# Substitutions in a minibinder against a Rhodopirellula baltica cell wall assembly protein

The binder covers a mixed surface of the cell wall assembly and cell proliferation coordinating protein from Rhodopirellula baltica: a helix bearing aromatic and acidic side chains, neighbouring strands, and loops rich in glycine or aspartate. All structures and binding effects here are computed, not measured.

Target sequence: MNSADPTILDHIRKVMPSATFDPPATPEMVVAAERLLGVRLPLWLRDIYLACNGFVGPTDVRYLYPLDGEDGAAEFTLFLRSEWTLPWIERATIFSENGLGGSLTVHWGILDGQLIEWCYGDGPEYSVADGDIFALLAREQTLWDETEANAE

Starting binder, 93 residues: MPLLSKRYFLVLLLFRFRGRPPRRKRATTFRDEDGTEYQLQYNPDGTVRLIRKSDGGDEVIKDFENIDEAVEFLEELLEDDEEIELINSRPIR

Co-folded model of the target and the binder:
Amino acid sequence: MNSADPTILDHIRKVMPSATFDPPATPEMVVAAERLLGVRLPLWLRDIYLACNGFVGPTDVRYLYPLDGEDGAAEFTLFLRSEWTLPWIERATIFSENGLGGSLTVHWGILDGQLIEWCYGDGPEYSVADGDIFALLAREQTLWDETEANAE
Amino acid sequence: MPLLSKRYFLVLLLFRFRGRPPRRKRATTFRDEDGTEYQLQYNPDGTVRLIRKSDGGDEVIKDFENIDEAVEFLEELLEDDEEIELINSRPIR
Repeated sequence: MNSADPTILDHIRKVMPSATFDPPATPEMVVAAERLLGVRLPLWLRDIYLACNGFVGPTDVRYLYPLDGEDGAAEFTLFLRSEWTLPWIERATIFSENGLGGSLTVHWGILDGQLIEWCYGDGPEYSVADGDIFALLAREQTLWDETEANAE
Repeated sequence: MPLLSKRYFLVLLLFRFRGRPPRRKRATTFRDEDGTEYQLQYNPDGTVRLIRKSDGGDEVIKDFENIDEAVEFLEELLEDDEEIELINSRPIR
């Protein structure tokens, strides 16, 4: 597997044309995050991070938090572990959110290698996301296009 | 509309906007426990403006150099609140 595969960013741009990418993470950053969280990231997510250490989409929503730092996925996941008693959170990594408010706020993550989604207000429940990360990003792009059209 | 814990709300603002100014002006509209409605505006230059909204018009409460300063101020402003209603987050003019 290529550790810096530029075609993965091209695929993200295809489904989310507004995507703007940060410089790549290093393999050392990935290992450090996995160690801090006590988990392994699936290869597809590691490949994305090795191509970009975060990206934003429509309306500058952070569909991929940087892996490290005080505004990164590792720190956000640790915050959620401390804030809520969620039976599964100790095995999960939360790396994304949809930028919406109230009952529409969704976070995305990895649990046991699967892409999951979770709403803050739902308590201990999560769902396995429908499709892969690219399907998710495509749906989010469509949602924001419709939201902006309806707001006009 | 579900209420967010104040701590989670403030952390969410930080993770959304710390270190990455938006390309378009964005606003987060929220309401405190007294029913007072606010709008936090995020500008492309990284500055933040807090507005109190009312039927008679909007009042600029304070301008900040960044989201960290805004959140610090919100901790004081909202010190008696435990829950916040997050109404929306979207681009604005």

The binder's first helix lies against target F76 and F79, and the following arginine-rich loop reaches target D22 and D60. Each mutant is made from the parent, the best design so far. Substituted residues belong to the binder, and the partners they touch belong to the target.

1. The mutant combines R7->W and R20->Y. In the first helix, R7 rests on F79 and forms a salt bridge with E83. In the following loop, R20 pairs with D22, hydrogen-bonds to the target's T20 backbone and touches V56. The mutant is predicted to bind much less tightly. The model cannot place it reliably. Neither aromatic ring can replace a salt bridge, which may explain the loss.

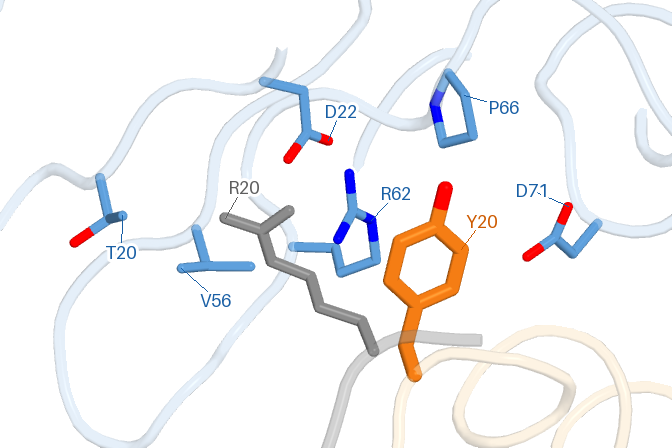
R20->Y near target T20, D22 and V56, with the old side chain gray, the new one orange and target residues blue. In every panel, a dashed line is a polar contact in that particular model; only those that persist from model to model count as bonds in the text.

2. The substitutions are R16->Y, R18->L and S89->G. Helical R16 pairs with E97, touches G99 and bonds to the L100 backbone. Loop residue R18 pairs with E70 and touches D71, while strand residue S89 grazes G99. The predicted change in binding is a large decrease. No dependable pose emerges, plausibly because positive charge is withdrawn from an acidic surface.

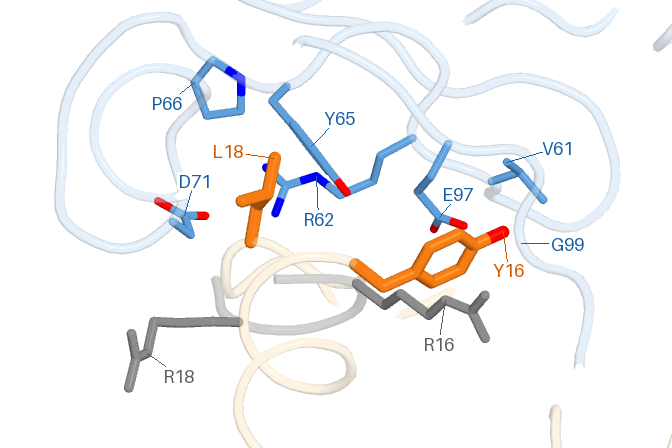
R16->Y and R18->L laid onto the parent's pose, near target R62, D71, E97 and G99.

3. P22->E changes a loop proline lying against D60, and R26->D changes a first-strand arginine that hydrogen-bonds to T59. The modelled interaction loses much of the parent's strength. Neither acid keeps a steady contact, and binder R20 and R23 lose bonds to target T20. Repulsion from D60 likely disturbs the whole loop.

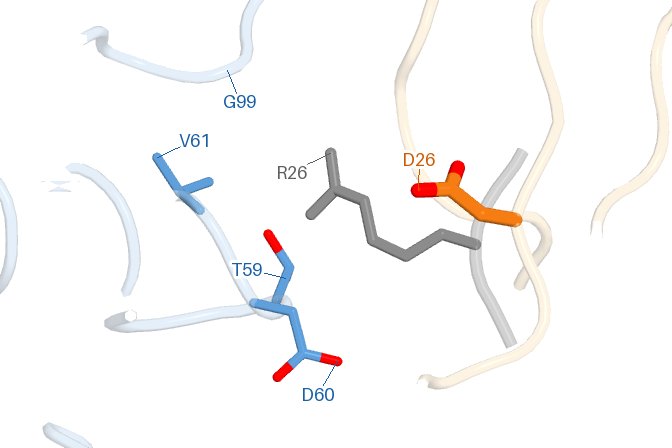
R26->D near target T59, D60 and V61.

4. The mutant carries F15->M and R26->Y. Helical F15 lies against E70, D71, G72, E75 and F76, with a backbone bond to R62, and R26 bonds to T59. Relative to the parent, the pair strengthens the predicted association, and this mutant becomes the parent. M15 keeps the backbone bond and touches Y65, D71 and F76, while Y26 rests on T59. Binder Y8 and L12 now reach F76, although binder R16 loses E97. Flexible methionine may let the helix settle better, but either substitution could be responsible.

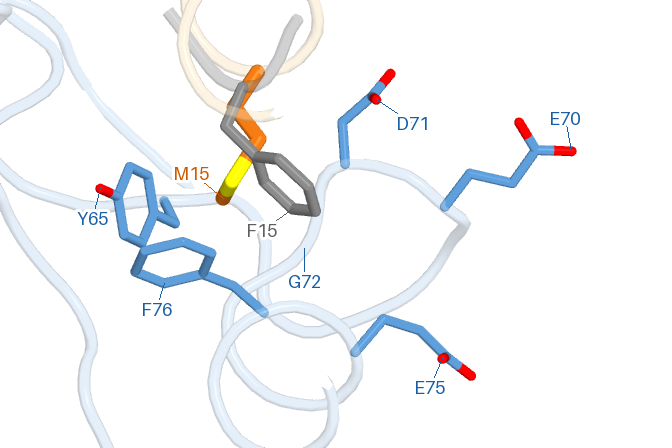
F15->M near target Y65, D71, E75 and F76.

5. The substitutions are P2->V, S5->R, V11->R and P22->L. Near the N-terminus, P2 touches S103 and the S5 backbone bonds to Y120. Helical V11 sits on F76 and F79, and P22 brushes D60. The mutant is predicted to bind more tightly, so all four are carried forward. R5 adds a salt bridge with E83 and contact with W84. R11 still covers both phenylalanines and also bonds to the E70 backbone. L22 settles against D60, which binder Y26 now hydrogen-bonds, while V2 makes only light contacts. Arginine's greasy stem and charged tip seem suited to aromatic rings bordered by acids.

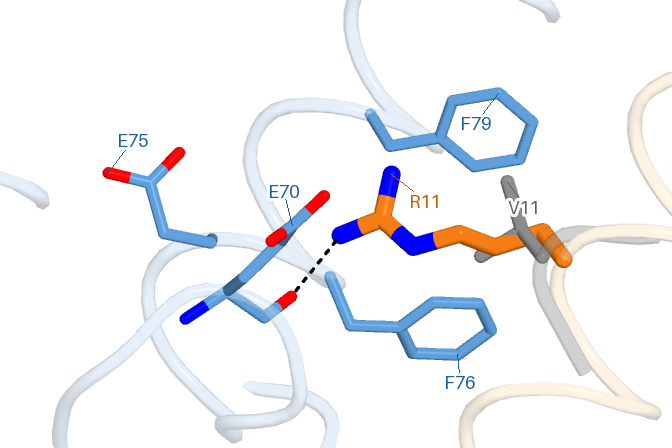
V11->R near target E70, E75, F76 and F79.

6. The mutant combines L4->H, R7->H and R16->I. N-terminal L4 rests on Y120, R7 pairs with E83, and R16 now bonds to the backbones of T59 and G99. Computed binding shows a large decrease, and the complex has no reliable arrangement. Histidine is shorter than arginine and mostly neutral, and isoleucine's side chain cannot donate hydrogen bonds, so lost polar anchors are a plausible cause.

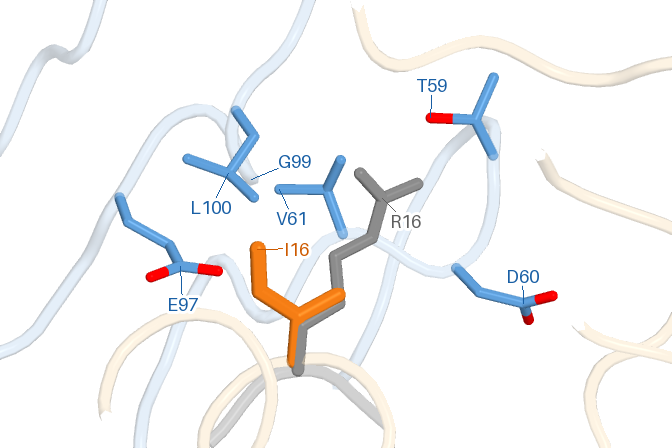
R16->I laid onto the parent's pose, near target T59, D60 and G99.

7. The substitutions are L3->M, Y8->F, R11->M and R16->Y. L3 grazes Y120. Helical Y8 nestles among F79, L80, W84, T105 and Y120 and hydrogen-bonds to H107. R11 spans F76, F79 and the E70 backbone, and R16 bonds to T59 and G99. The predicted interaction is far weaker than the parent's, with no trustworthy pose. Losing the Y8 hydroxyl and both arginine tips may leave too little to orient the helix.

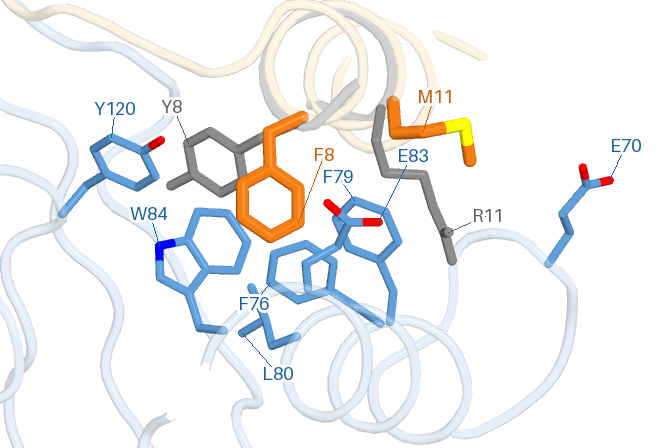
Y8->F and R11->M laid onto the parent's pose, near target E70, F76, F79 and W84.

8. The mutant carries L4->I, R7->Y and S89->E. L4 touches Y120, R7 pairs with E83, and S89 lies against L100. Relative to the parent, these weaken the modelled association. I4 keeps its Y120 contact, but Y7 only skims F79, and E89 hardly reaches G99 and L100. The missing E83 salt bridge is a likely cost, and an added acid may also hurt.

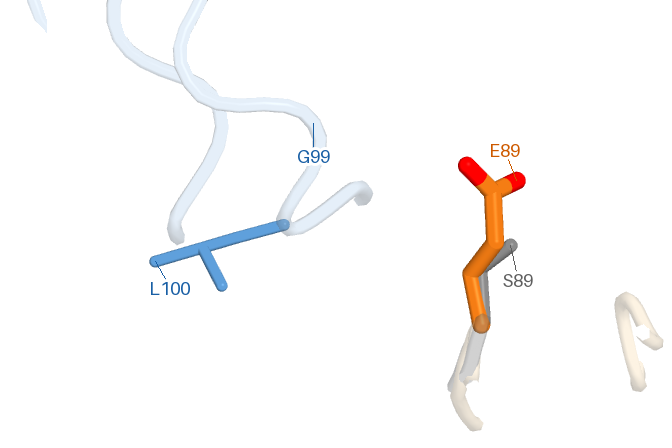
S89->E near target G99 and L100.

9. The substitutions are L14->T, R18->N and L86->V. Helical L14 grazes D71, R18 forms salt bridges with E70 and D71, and strand residue L86 lightly touches L100, G102 and T105. The predicted change in binding is an increase, making this mutant the parent. T14 and N18 both hydrogen-bond to D71, and the N18 backbone bonds to R62. V86 fits against G101 and G102, and binder V2 and L3 engage Y120, although binder R5 loses its salt bridge. Short polar groups apparently serve well around D71, but their contribution cannot be separated from that of V86.

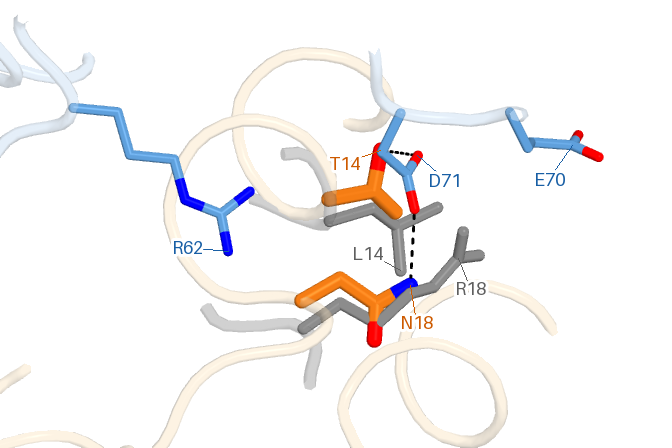
R18->N and L14->T near target R62, E70 and D71.

10. The mutant combines R11->N, R20->Q and Y26->L. R11 now pairs with D71 besides its earlier contacts, R20 holds target T20, D22 and V56, and Y26 bonds to T59 and D60. Binding is expected to be much less tight. The model finds no convincing placement. Neutral amides cannot form salt bridges and leucine lacks a hydroxyl, so several anchors presumably go together.

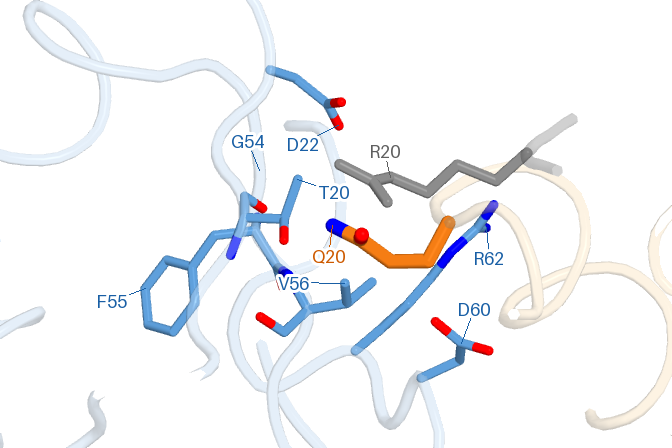
R20->Q laid onto the parent's pose, near target T20, D22 and V56.

11. The substitutions are V2->Y, R7->L, R11->A and L12->K. V2 lies against S103, Y120 and G121, R7 pairs with E83, R11 spans D71, F76 and F79, and helical L12 touches G101 and T105. The computed interaction falls far below the parent's, and its geometry is uncertain. The helix gives up its salt bridges to E83 and D71, and alanine covers little of the phenylalanines, either of which could matter.

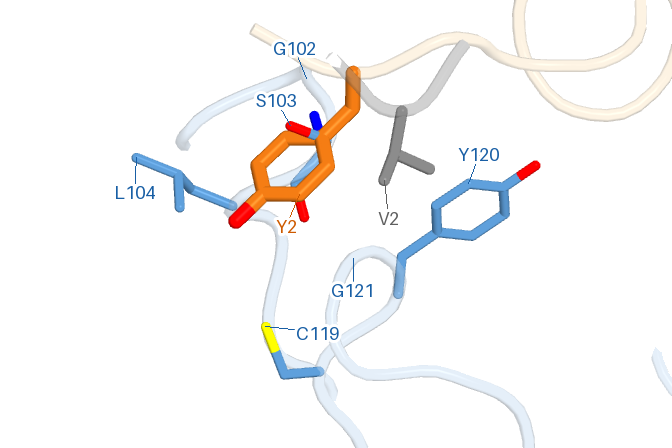
V2->Y laid onto the parent's pose, near target S103, Y120 and G121.

12. The mutant carries R11->Y, L12->R, R23->K and V86->F. R11 and L12 hold the contacts just described. Loop residue R23 pairs with D60 and bonds to target T20 and the backbones of target S18 and G57, while V86 sits on G101 and G102. Relative to the parent, the predicted association weakens greatly, with no dependable pose. Lysine keeps the charge but probably cannot reproduce arginine's fan of hydrogen bonds, and phenylalanine may crowd the glycine loop.

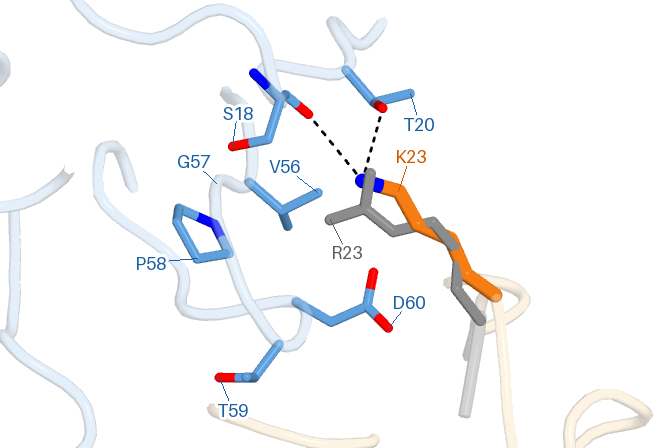
R23->K near target S18, T20, G57 and D60.

13. The substitutions are R5->Q, R11->Y, L12->R and N18->R. R5 touches W84 and bonds to the E83 backbone, R11 pairs with D71, L12 rests on G101 and T105, and N18 bonds to R62 and D71. The mutant is predicted to bind less tightly. R12 gains a salt bridge with E97, and R18 pairs with E70 and D71. However, Q5 loses E83, and Y11 and binder T14 lose their links to D71, so new salt bridges evidently need not compensate. Because a pose survives with Y11 and R12, the larger loss in mutant 12 more likely involves K23 or F86.

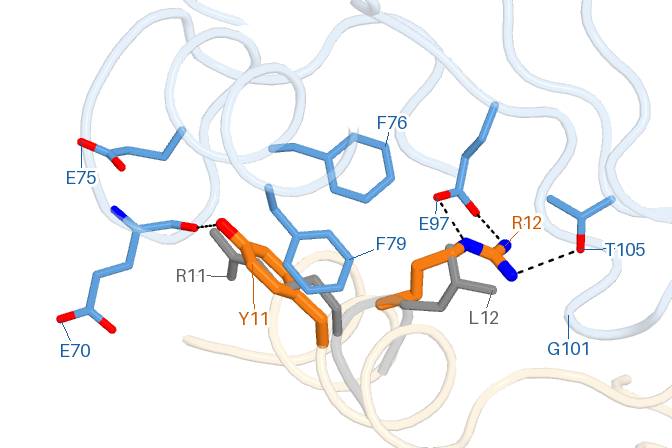
L12->R and R11->Y near target F76, F79, E97 and T105.

14. The mutant combines Y8->R and R16->D. Y8 lies among L80, W84 and Y120 and bonds to H107, while R16 touches V61 and bonds to the T59 and D60 backbones. The modelled change in binding is a large decrease, and no reliable complex results. A charge in the largely nonpolar pocket and an acid near D60 both look unfavorable.

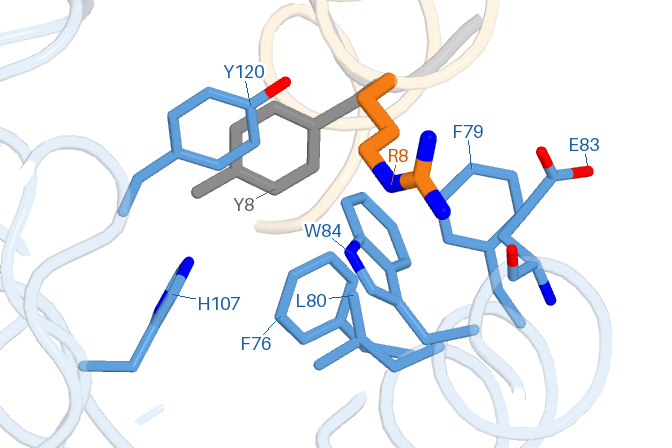
Y8->R laid onto the parent's pose, near target L80, W84, H107 and Y120.

15. The substitutions are Y8->F, L12->T, R16->F and P91->A. Y8 bonds to H107, L12 touches G101 and T105, R16 bonds to T59 and D60, and strand residue P91 rests on T59. The predicted interaction loses much of the parent's strength and cannot be positioned with confidence. Lost hydrogen bonds and smaller side chains may both contribute. Every change to Y8 accompanies a change to R16, so the importance of its hydroxyl remains unresolved.

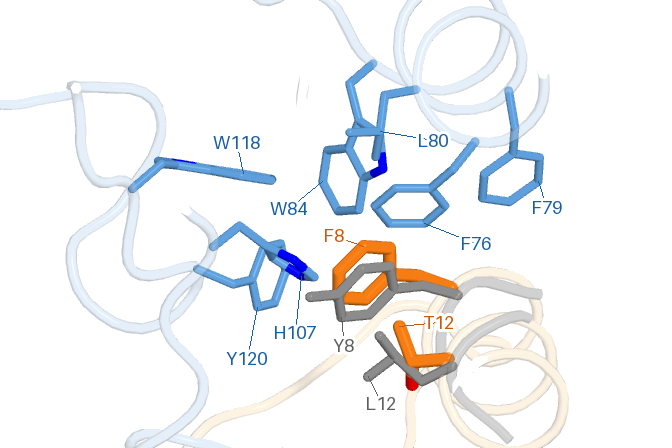
Y8->F and L12->T near target F76, L80, W84 and H107.

The best design overall is mutant 9, which also inherits the substitutions of mutants 4 and 5. It has a confidently modelled interface and is predicted to bind far better than the starting binder.

Final sequence: MVLLRKRYFLRLLTMRFNGRPLRRKYATTFRDEDGTEYQLQYNPDGTVRLIRKSDGGDEVIKDFENIDEAVEFLEELLEDDEEIEVINSRPIR

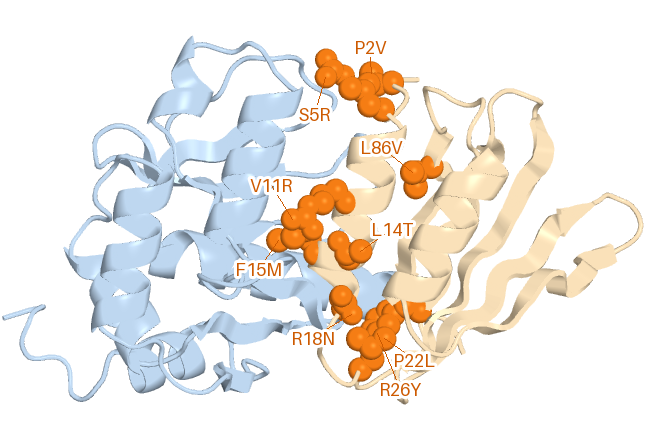
The final complex, with the target pale blue, the binder pale orange and side chains that differ from the start as orange spheres.

Because substitutions come in groups, individual preferences are inferences. Along the binder's first helix, the predictions favor R7 against target E83, Y8 in the pocket formed by target L80, W84, H107 and Y120, and R11 across target F76 and F79 toward D71. Binder R16 donates hydrogen bonds to the target backbone, and every mutant replacing it is predicted to bind far worse. Around target D71, the favored combination is flexible M15 with short polar T14 and N18.

In the following loop and strand, the predictions favor binder R20 against target D22, R23 between target T20, G57 and D60, and uncharged L22 and Y26 beside target D60. Binder V2, L4, L12 and V86 supply modest aliphatic side chains for the target's glycine loop and Y120, with binder R5 against target W84. The predictions disfavor acids near target D60, removal of the anchoring arginines even in exchange for lysine, and possibly bulky rings against the glycine loop.